Designing a minibinder against a Siphonobacter DUF7674 protein

The target is a DUF7674 domain-containing protein from Siphonobacter: MEIRNADVVPLVRTRVPEAQGDLARISPELGPCKVMALLSELTHRFADHHDFIAVKHCFVAADELLADGSHQIRNAVCANYVYSLASLLDRHDESAEVLIHLMPLQLRSEYIRQISNSLP

Its site is mostly helical and mixes hydrophobic side chains with charged ones and histidines. The starting binder, and initial lead, has 69 residues: SEELLRRARELLEKAEKADEEGFVAHERELLFVIGELIKEDPAGKEEYLRLIDEMEEIEEEKEERRARQ

The two are predicted to dock like this:
Amino acid sequence: MEIRNADVVPLVRTRVPEAQGDLARISPELGPCKVMALLSELTHRFADHHDFIAVKHCFVAADELLADGSHQIRNAVCANYVYSLASLLDRHDESAEVLIHLMPLQLRSEYIRQISNSLP
Amino acid sequence: SEELLRRARELLEKAEKADEEGFVAHERELLFVIGELIKEDPAGKEEYLRLIDEMEEIEEEKEERRARQ
Repeated sequence: MEIRNADVVPLVRTRVPEAQGDLARISPELGPCKVMALLSELTHRFADHHDFIAVKHCFVAADELLADGSHQIRNAVCANYVYSLASLLDRHDESAEVLIHLMPLQLRSEYIRQISNSLP
Repeated sequence: SEELLRRARELLEKAEKADEEGFVAHERELLFVIGELIKEDPAGKEEYLRLIDEMEEIEEEKEERRARQ
């Protein structure tokens, strides 16, 4: 069953219990682009605190949205979440291989696609 | 380092028997250990990352069992 915009916030809340406080205050009507930008900020914050399990949970949430989301939701994941992962991995170079490996299949494939397209 | 690799394998064995809370603790330690292994021996990277896959397979099996109850 396809995930719709109203389902995005509840899904992220369920998958990322570590961010319950941050996620409890946002409107379920918040658009997918802004939700994905927030998830990106949360992922960066968790990685900065070396909470790689919470990072994995963020990755799982993004992967499910990419796999089952409407076209609008999938575009939001690609443009507002996956696009930011390069800077995350640059900032955590020592852990980059582990972090890339924690990405589920759809998310990792999109990440690889994006970095391949940015090569000269 | 042989000691780190032995520890990683011990974590996988413990994870098989762990409850949900214990599994998360073992997974957290495994991710740290694998990061250290790659740092010390980059040539073994694919072998070490495969251990993370094994941990995730254990997690999936446990989740499937819970869902069937």

All structures and binding effects described here are computed predictions, not laboratory measurements. Substitutions always refer to the binder, and each mutant is made from and compared with the current lead.

1. Problem: What do p.Leu49Phe, p.Asp53Tyr and p.Glu59Leu do in helix 3? Solution: They are predicted to weaken binding greatly. In the lead, binder Leu49 and Asp53 hydrogen-bond to target His101, and binder Glu59 pairs with target Lys56. The mutant cannot be placed reliably, so crowding by the rings and loss of that charge pair are only possible causes.

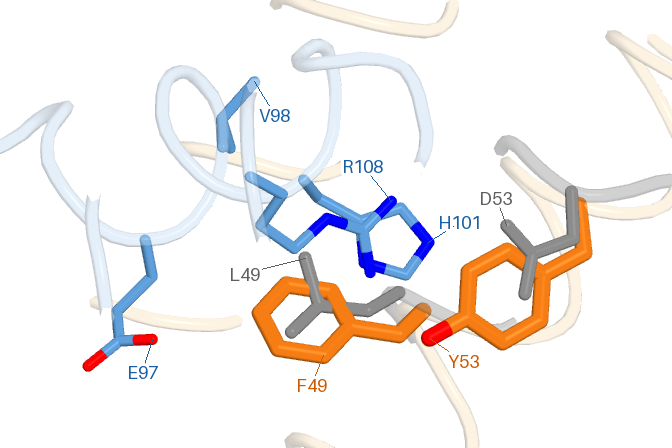
Substitutions p.Leu49Phe and p.Asp53Tyr overlaid on the earlier pose near target His101, with old side chains gray, new ones orange and target residues blue. Throughout, dashed lines are the polar contacts of just the one model drawn; the text follows the consensus of the predictions, so the two can differ.

2. Problem: How do p.Arg28Asn and p.Ile38Met fare in helix 2? Solution: The mutant is predicted to bind far worse. Originally, binder Arg28 rests against target Ile53, while binder Ile38 grazes target Glu97 and Val98. No dependable arrangement emerges to explain the loss.

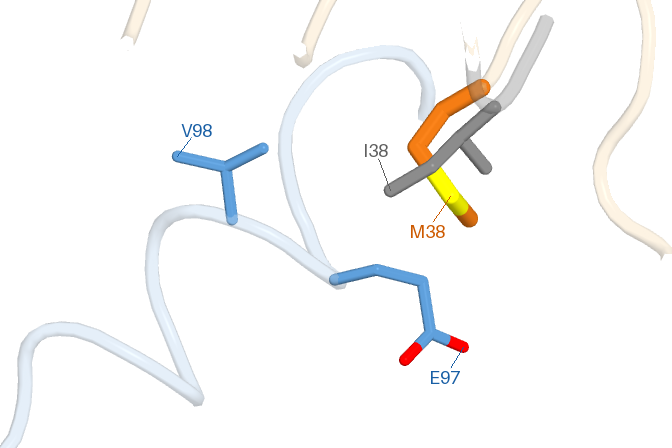
Substitution p.Ile38Met overlaid on the earlier pose, beside target Glu97 and Val98.

3. Problem: What if helix 2 takes two aromatics, p.Val24Tyr and p.Ile38Phe? Solution: The modelled interaction gets much weaker. The replaced side chains only brush target Ile53, Glu97 and Val98. Rings may fit poorly here, but the mutant's placement is uncertain.

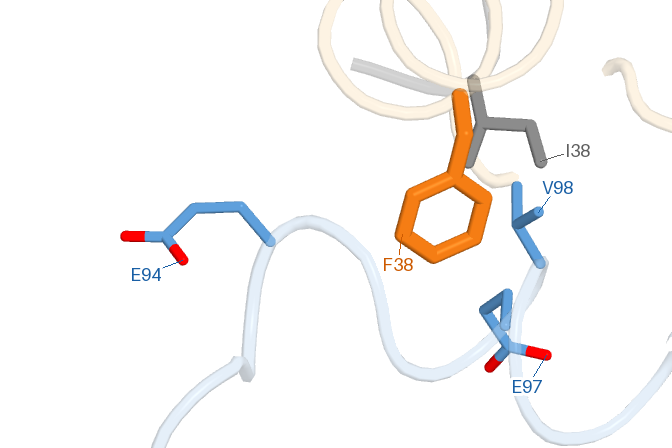
Substitution p.Ile38Phe overlaid on the earlier pose, near target Glu94, Glu97 and Val98.

4. Problem: What follows from p.Lys45Gln and p.Glu59Asp in helix 3? Solution: They are predicted to impair binding severely. The original residues form salt bridges with target Glu97 and Lys56, respectively. Neutral glutamine and shorter aspartate could compromise both, though no trustworthy pose confirms this.

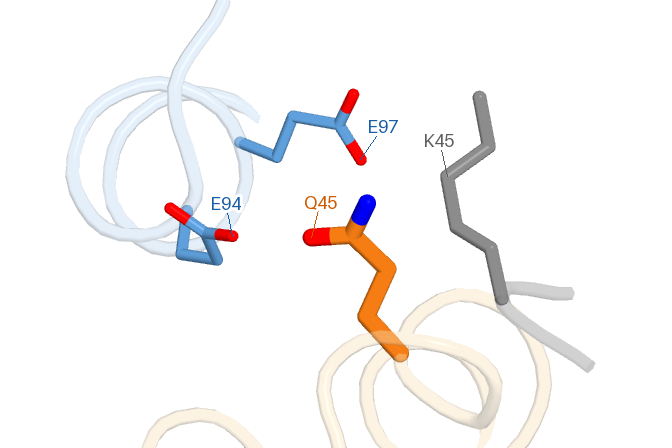
Substitution p.Lys45Gln with target Glu94 and Glu97.

5. Problem: How does helix 3 respond to p.Lys45Tyr and p.Leu49Asn? Solution: Predicted binding is much worse. Binder Asn49 keeps the backbone hydrogen bond to target His101, but binder Tyr45 lies against target Glu94 and Glu97 without a salt bridge, and the binder shifts. Losing the positive charge may contribute.

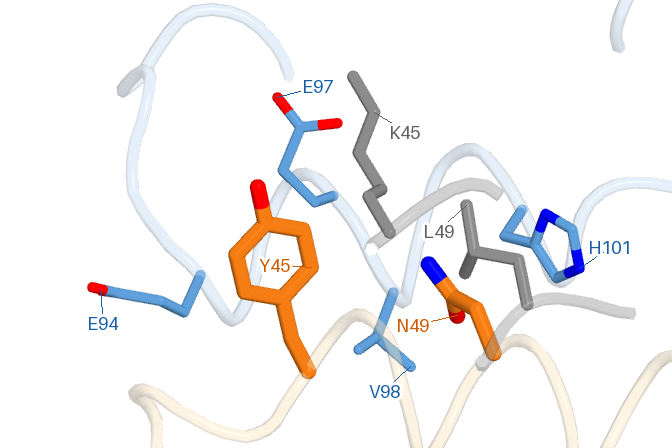
Substitutions p.Lys45Tyr and p.Leu49Asn with target Glu94, Glu97, Val98 and His101.

6. Problem: What about p.Ile34Val and p.Gly35Pro in helix 2, with p.Glu56Lys in helix 3? Solution: They are predicted to strengthen binding, and this mutant becomes the current lead. Binder positions 34 and 35, formerly just grazing target Val98, now sit against it, with Pro35 also reaching target Glu94. Binder Lys56 hydrogen-bonds to the target backbone at His101 and Met103, despite the nearby positive target Arg108. Fuller packing may help, but no substitution is isolated.

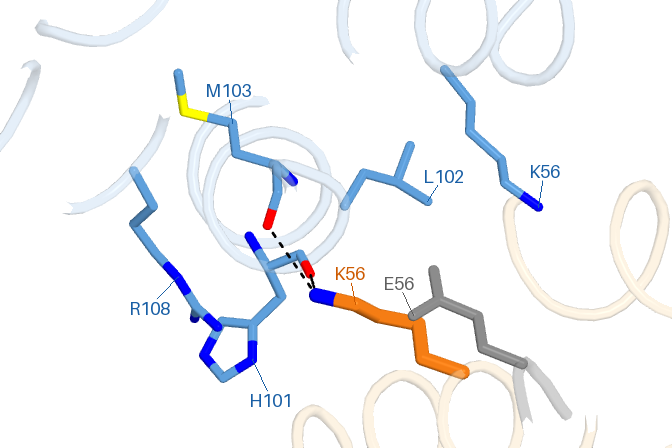
Substitution p.Glu56Lys with target His101, Met103 and Arg108.

7. Problem: What do p.Pro35Val and p.Ile38Met bring to helix 2? Solution: The modelled interaction gets stronger, making this the current lead. Binder Val35 keeps proline's contacts and adds target Phe52, while binder Met38 stays against target Glu94. Binder Leu31 also regains target Val98. Valine plausibly fills the hydrophobic patch better and restores a backbone NH to the helix, although methionine may contribute.

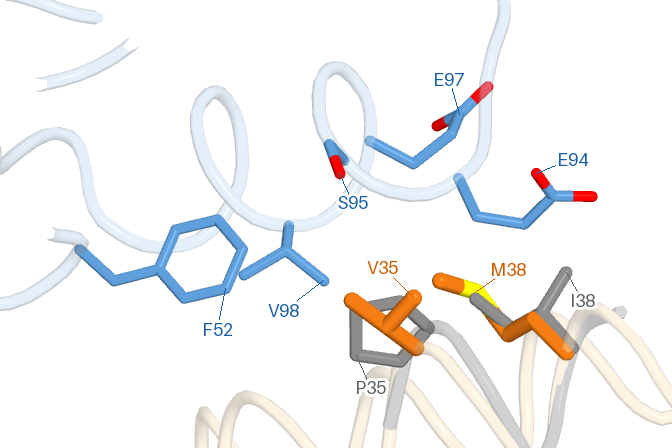
Substitutions p.Pro35Val and p.Ile38Met with target Phe52, Glu94 and Val98.

8. Problem: What happens with p.Arg28Asn and p.Phe32His in helix 2? Solution: This mutant is predicted to bind worse. Binder His32 still meets target His50 and Phe52. Binder Asn28 keeps target Ile53 but lacks arginine's salt bridge to target Asp51, a possible part of the cost.

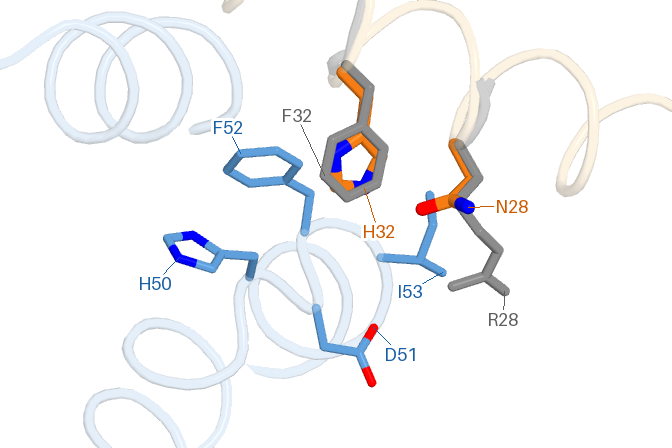
Substitutions p.Arg28Asn and p.Phe32His with target His50, Asp51, Phe52 and Ile53.

9. Problem: How does p.Lys17Thr in helix 1 combine with p.Val24Leu and p.Arg28Asn? Solution: The set is predicted to weaken binding. Binder position 17 has no lasting target contact either way. The bridge to target Asp51 disappears, and binder Leu24 only skims target Ile53 and His57, where valine nestled against Ile53. These losses may add up.

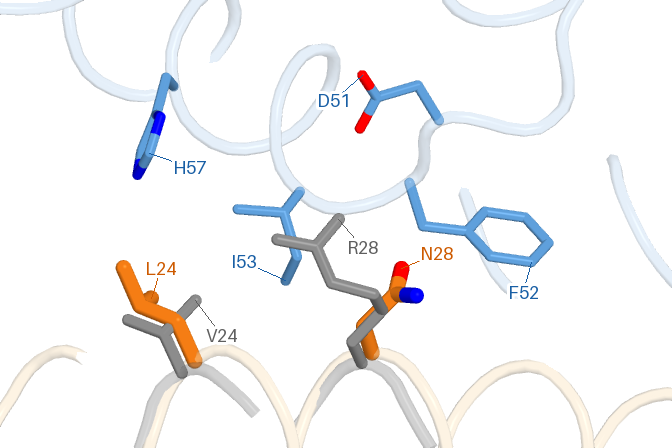
Substitutions p.Val24Leu and p.Arg28Asn with target Asp51, Ile53 and His57.

10. Problem: What comes of p.Gly22Ala in helix 2 and p.Glu63Arg in helix 3? Solution: Predicted binding is essentially unchanged, and the current lead stays. Neither position steadily engages the target before or after, which probably explains it.

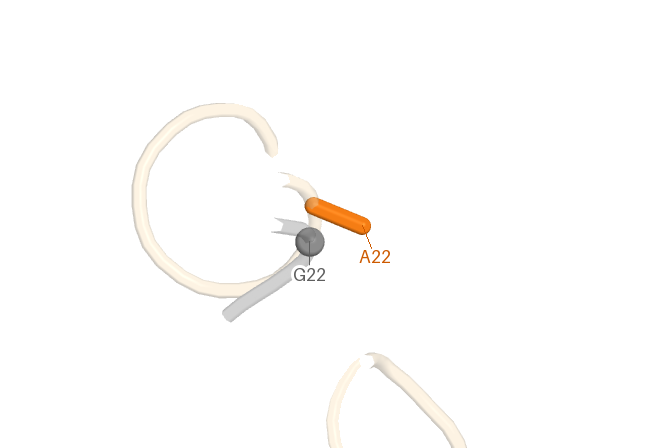
Substitution p.Gly22Ala, with no target residue close enough to draw.

11. Problem: What if p.Arg28Asn accompanies p.Glu3Ala in helix 1 and p.Glu21Ala in helix 2? Solution: The mutant is predicted to bind about equally well and is not adopted. Binder positions 3 and 21 lie off the interface. The bridge to target Asp51 is lost again, so it appears dispensable in some combinations; the contacts do not show why.

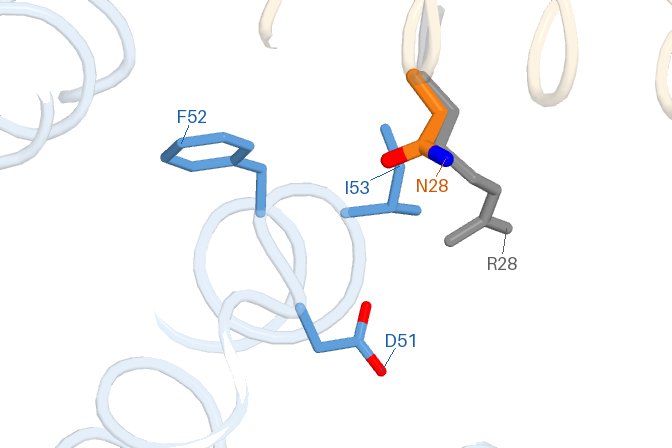
Substitution p.Arg28Asn with target Asp51, Phe52 and Ile53.

12. Problem: How do p.Leu31Gln in helix 2 and p.Lys45Arg and p.Asp53Ala in helix 3 fare? Solution: They are predicted to impair binding. Binder Leu31 spans target Phe52, Val98 and Leu102, whereas polar glutamine keeps only Phe52. Binder Arg45 loses the bridge to target Glu97 despite its charge, and binder Ala53 lets go of target His101. Any of these could matter.

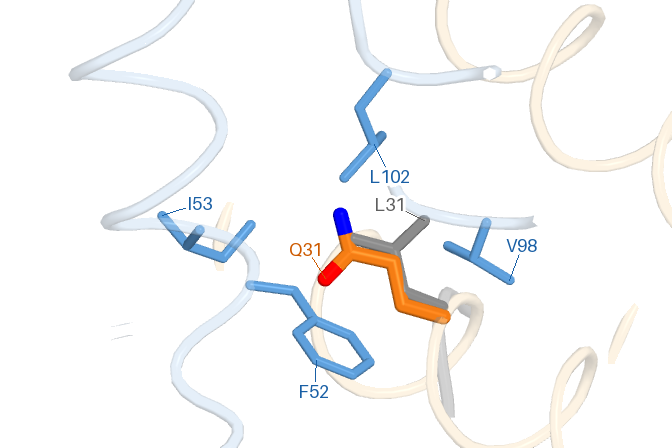
Substitution p.Leu31Gln with target Phe52, Val98 and Leu102.

13. Problem: What do p.Phe32Thr, p.Val35Lys and p.Met38Arg do along helix 2? Solution: The modelled interaction becomes far weaker. Binder Thr32 loses target His50 and Phe52, and binder Lys35 loses target Glu94 and Val98. Binder Arg38 gains a hydrogen bond to target His50, apparently too little to replace the nonpolar packing.

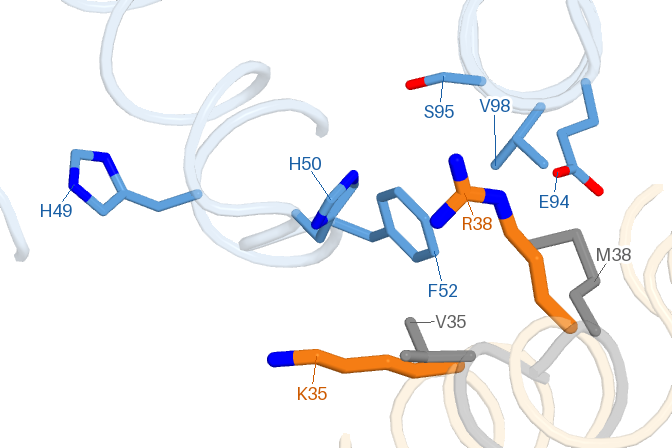
Substitutions p.Val35Lys and p.Met38Arg near target His50, Phe52 and Glu94, with the old binder overlaid on the new pose.

14. Problem: What results from pairing p.Glu3Ala with p.Phe32His? Solution: Modelled binding holds roughly steady, and the current lead remains. Binder position 3 stays off the interface, while binder His32 preserves contact with target His50 and Phe52, suggesting that another flat ring can serve.

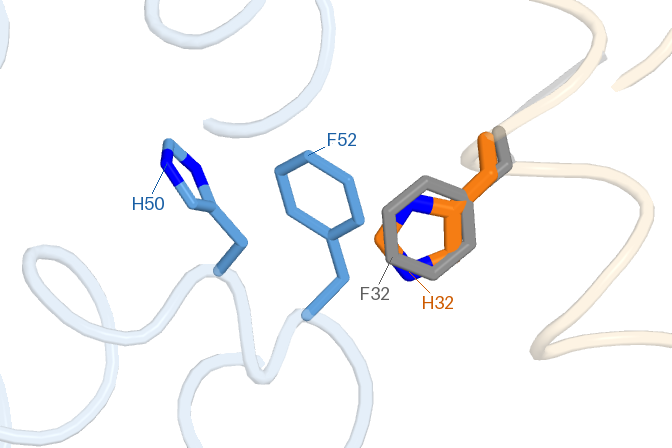
Substitution p.Phe32His with target His50 and Phe52.

15. Problem: What about p.Leu31Asp, p.Leu49Ile and p.Asp53Trp? Solution: The mutant is predicted to bind much worse. It has no reliable placement, but aspartate would put a charge against hydrophobic target Phe52, Val98 and Leu102, and the other substitutions could disturb the grip on target His101.

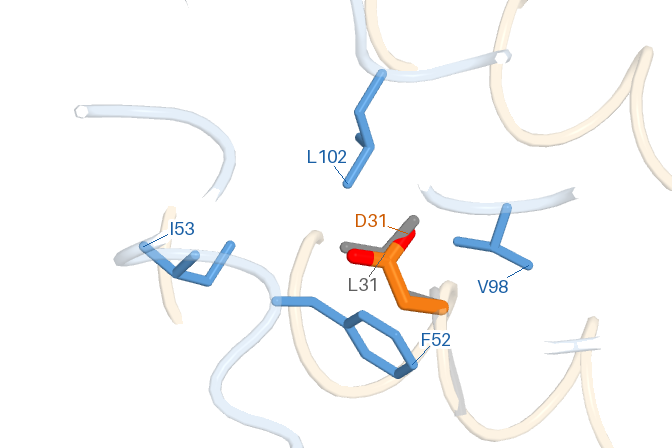
Substitution p.Leu31Asp overlaid on the earlier pose, facing target Phe52, Val98 and Leu102.

16. Problem: What if p.Phe32His joins the reversion p.Lys56Glu? Solution: Little changes in predicted binding, so neither is kept. Binder His32 adds a hydrogen bond to the backbone of target His50. Binder Glu56 trades lysine's bond to the target His101 backbone for a salt bridge with target Lys56, and removes the like charge near target Arg108. These effects may balance.

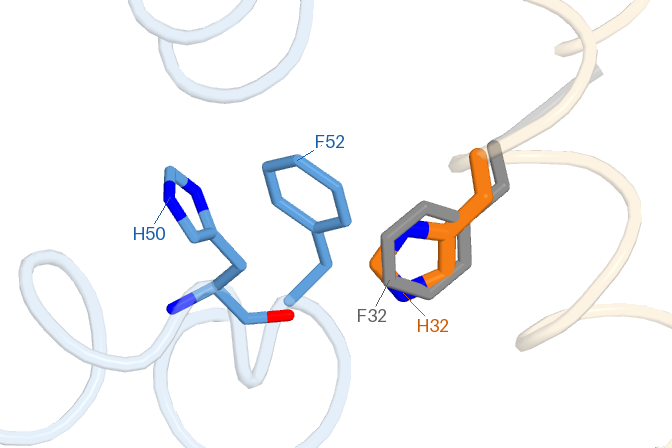
Substitution p.Phe32His beside target His50 and Phe52.

17. Problem: How does helix 2 take p.Val24Asp and p.Phe32Leu? Solution: The modelled interaction gets weaker. Charged binder Asp24 loosens contact with target Ile53, and binder Leu32 retains target Phe52 but loses His50. Reduced packing at either position may be responsible.

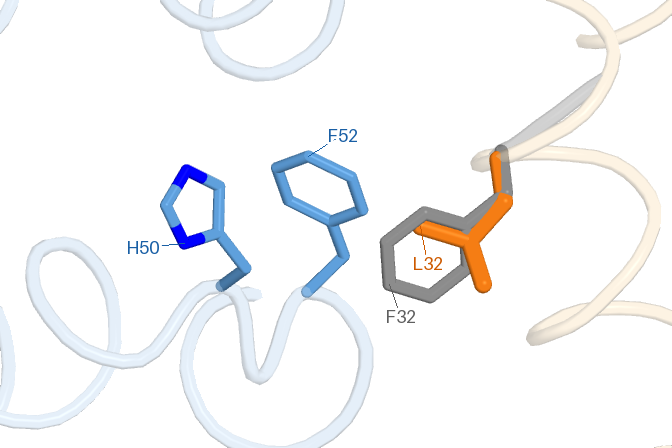
Substitution p.Phe32Leu with target His50 and Phe52.

18. Problem: What follows from p.Glu27Ala, p.Leu31Phe and p.Phe32Val in helix 2? Solution: They are predicted to weaken binding sharply. Binder Ala27 cannot keep the salt bridge to target Lys56, binder Phe31 exchanges target Val98 for Ile53, and binder Val32 loses target His50 and Phe52. Their individual costs cannot be separated.

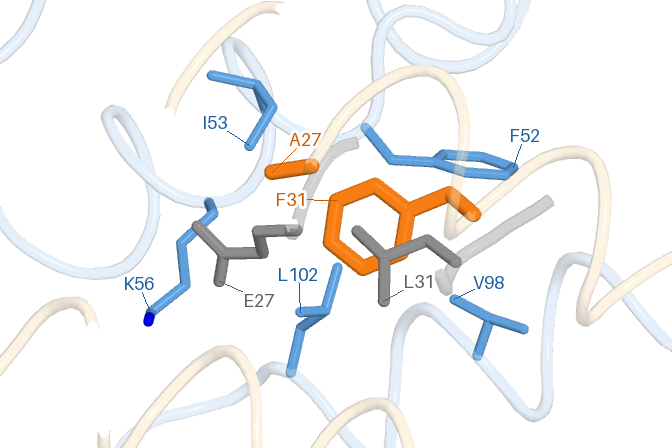
Substitutions p.Glu27Ala and p.Leu31Phe with target Phe52, Ile53, Lys56, Val98 and Leu102.

The best design overall is mutant 7, which is predicted to bind better than the start and differs from it by p.Ile34Val, p.Gly35Val, p.Ile38Met and p.Glu56Lys: SEELLRRARELLEKAEKADEEGFVAHERELLFVVVELMKEDPAGKEEYLRLIDEMKEIEEEKEERRARQ

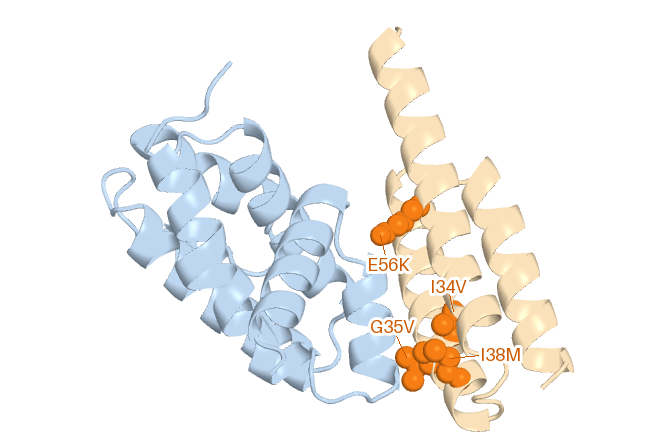
The final complex, with the target pale blue, the binder pale orange and side chains differing from the start as orange spheres.

The predictions favor a nonpolar face on binder helix 2: Leu31 and Val35 over the target patch of Phe52, Val98 and Leu102, Val24 against target Ile53, and Met38 beside target Glu94. Binder position 32 suits a ring, phenylalanine or histidine, against target His50 and Phe52.

Around this face, they favor matched polar partners: binder Glu27 and Glu59 for target Lys56, binder Lys45 for target Glu97, and binder Asp53, supported by Leu49 and Ile52, for target His101. Binder Arg28 is the safer choice opposite target Asp51, though sometimes replaceable, and binder position 56 appears to accept either lysine or glutamate.

They disfavor combinations that put polar or charged side chains on the nonpolar face, remove the ring at binder position 32, or disrupt the pairings with target Lys56, Glu97 and His101's side chain. Because substitutions came in groups, each single-position preference remains an inference.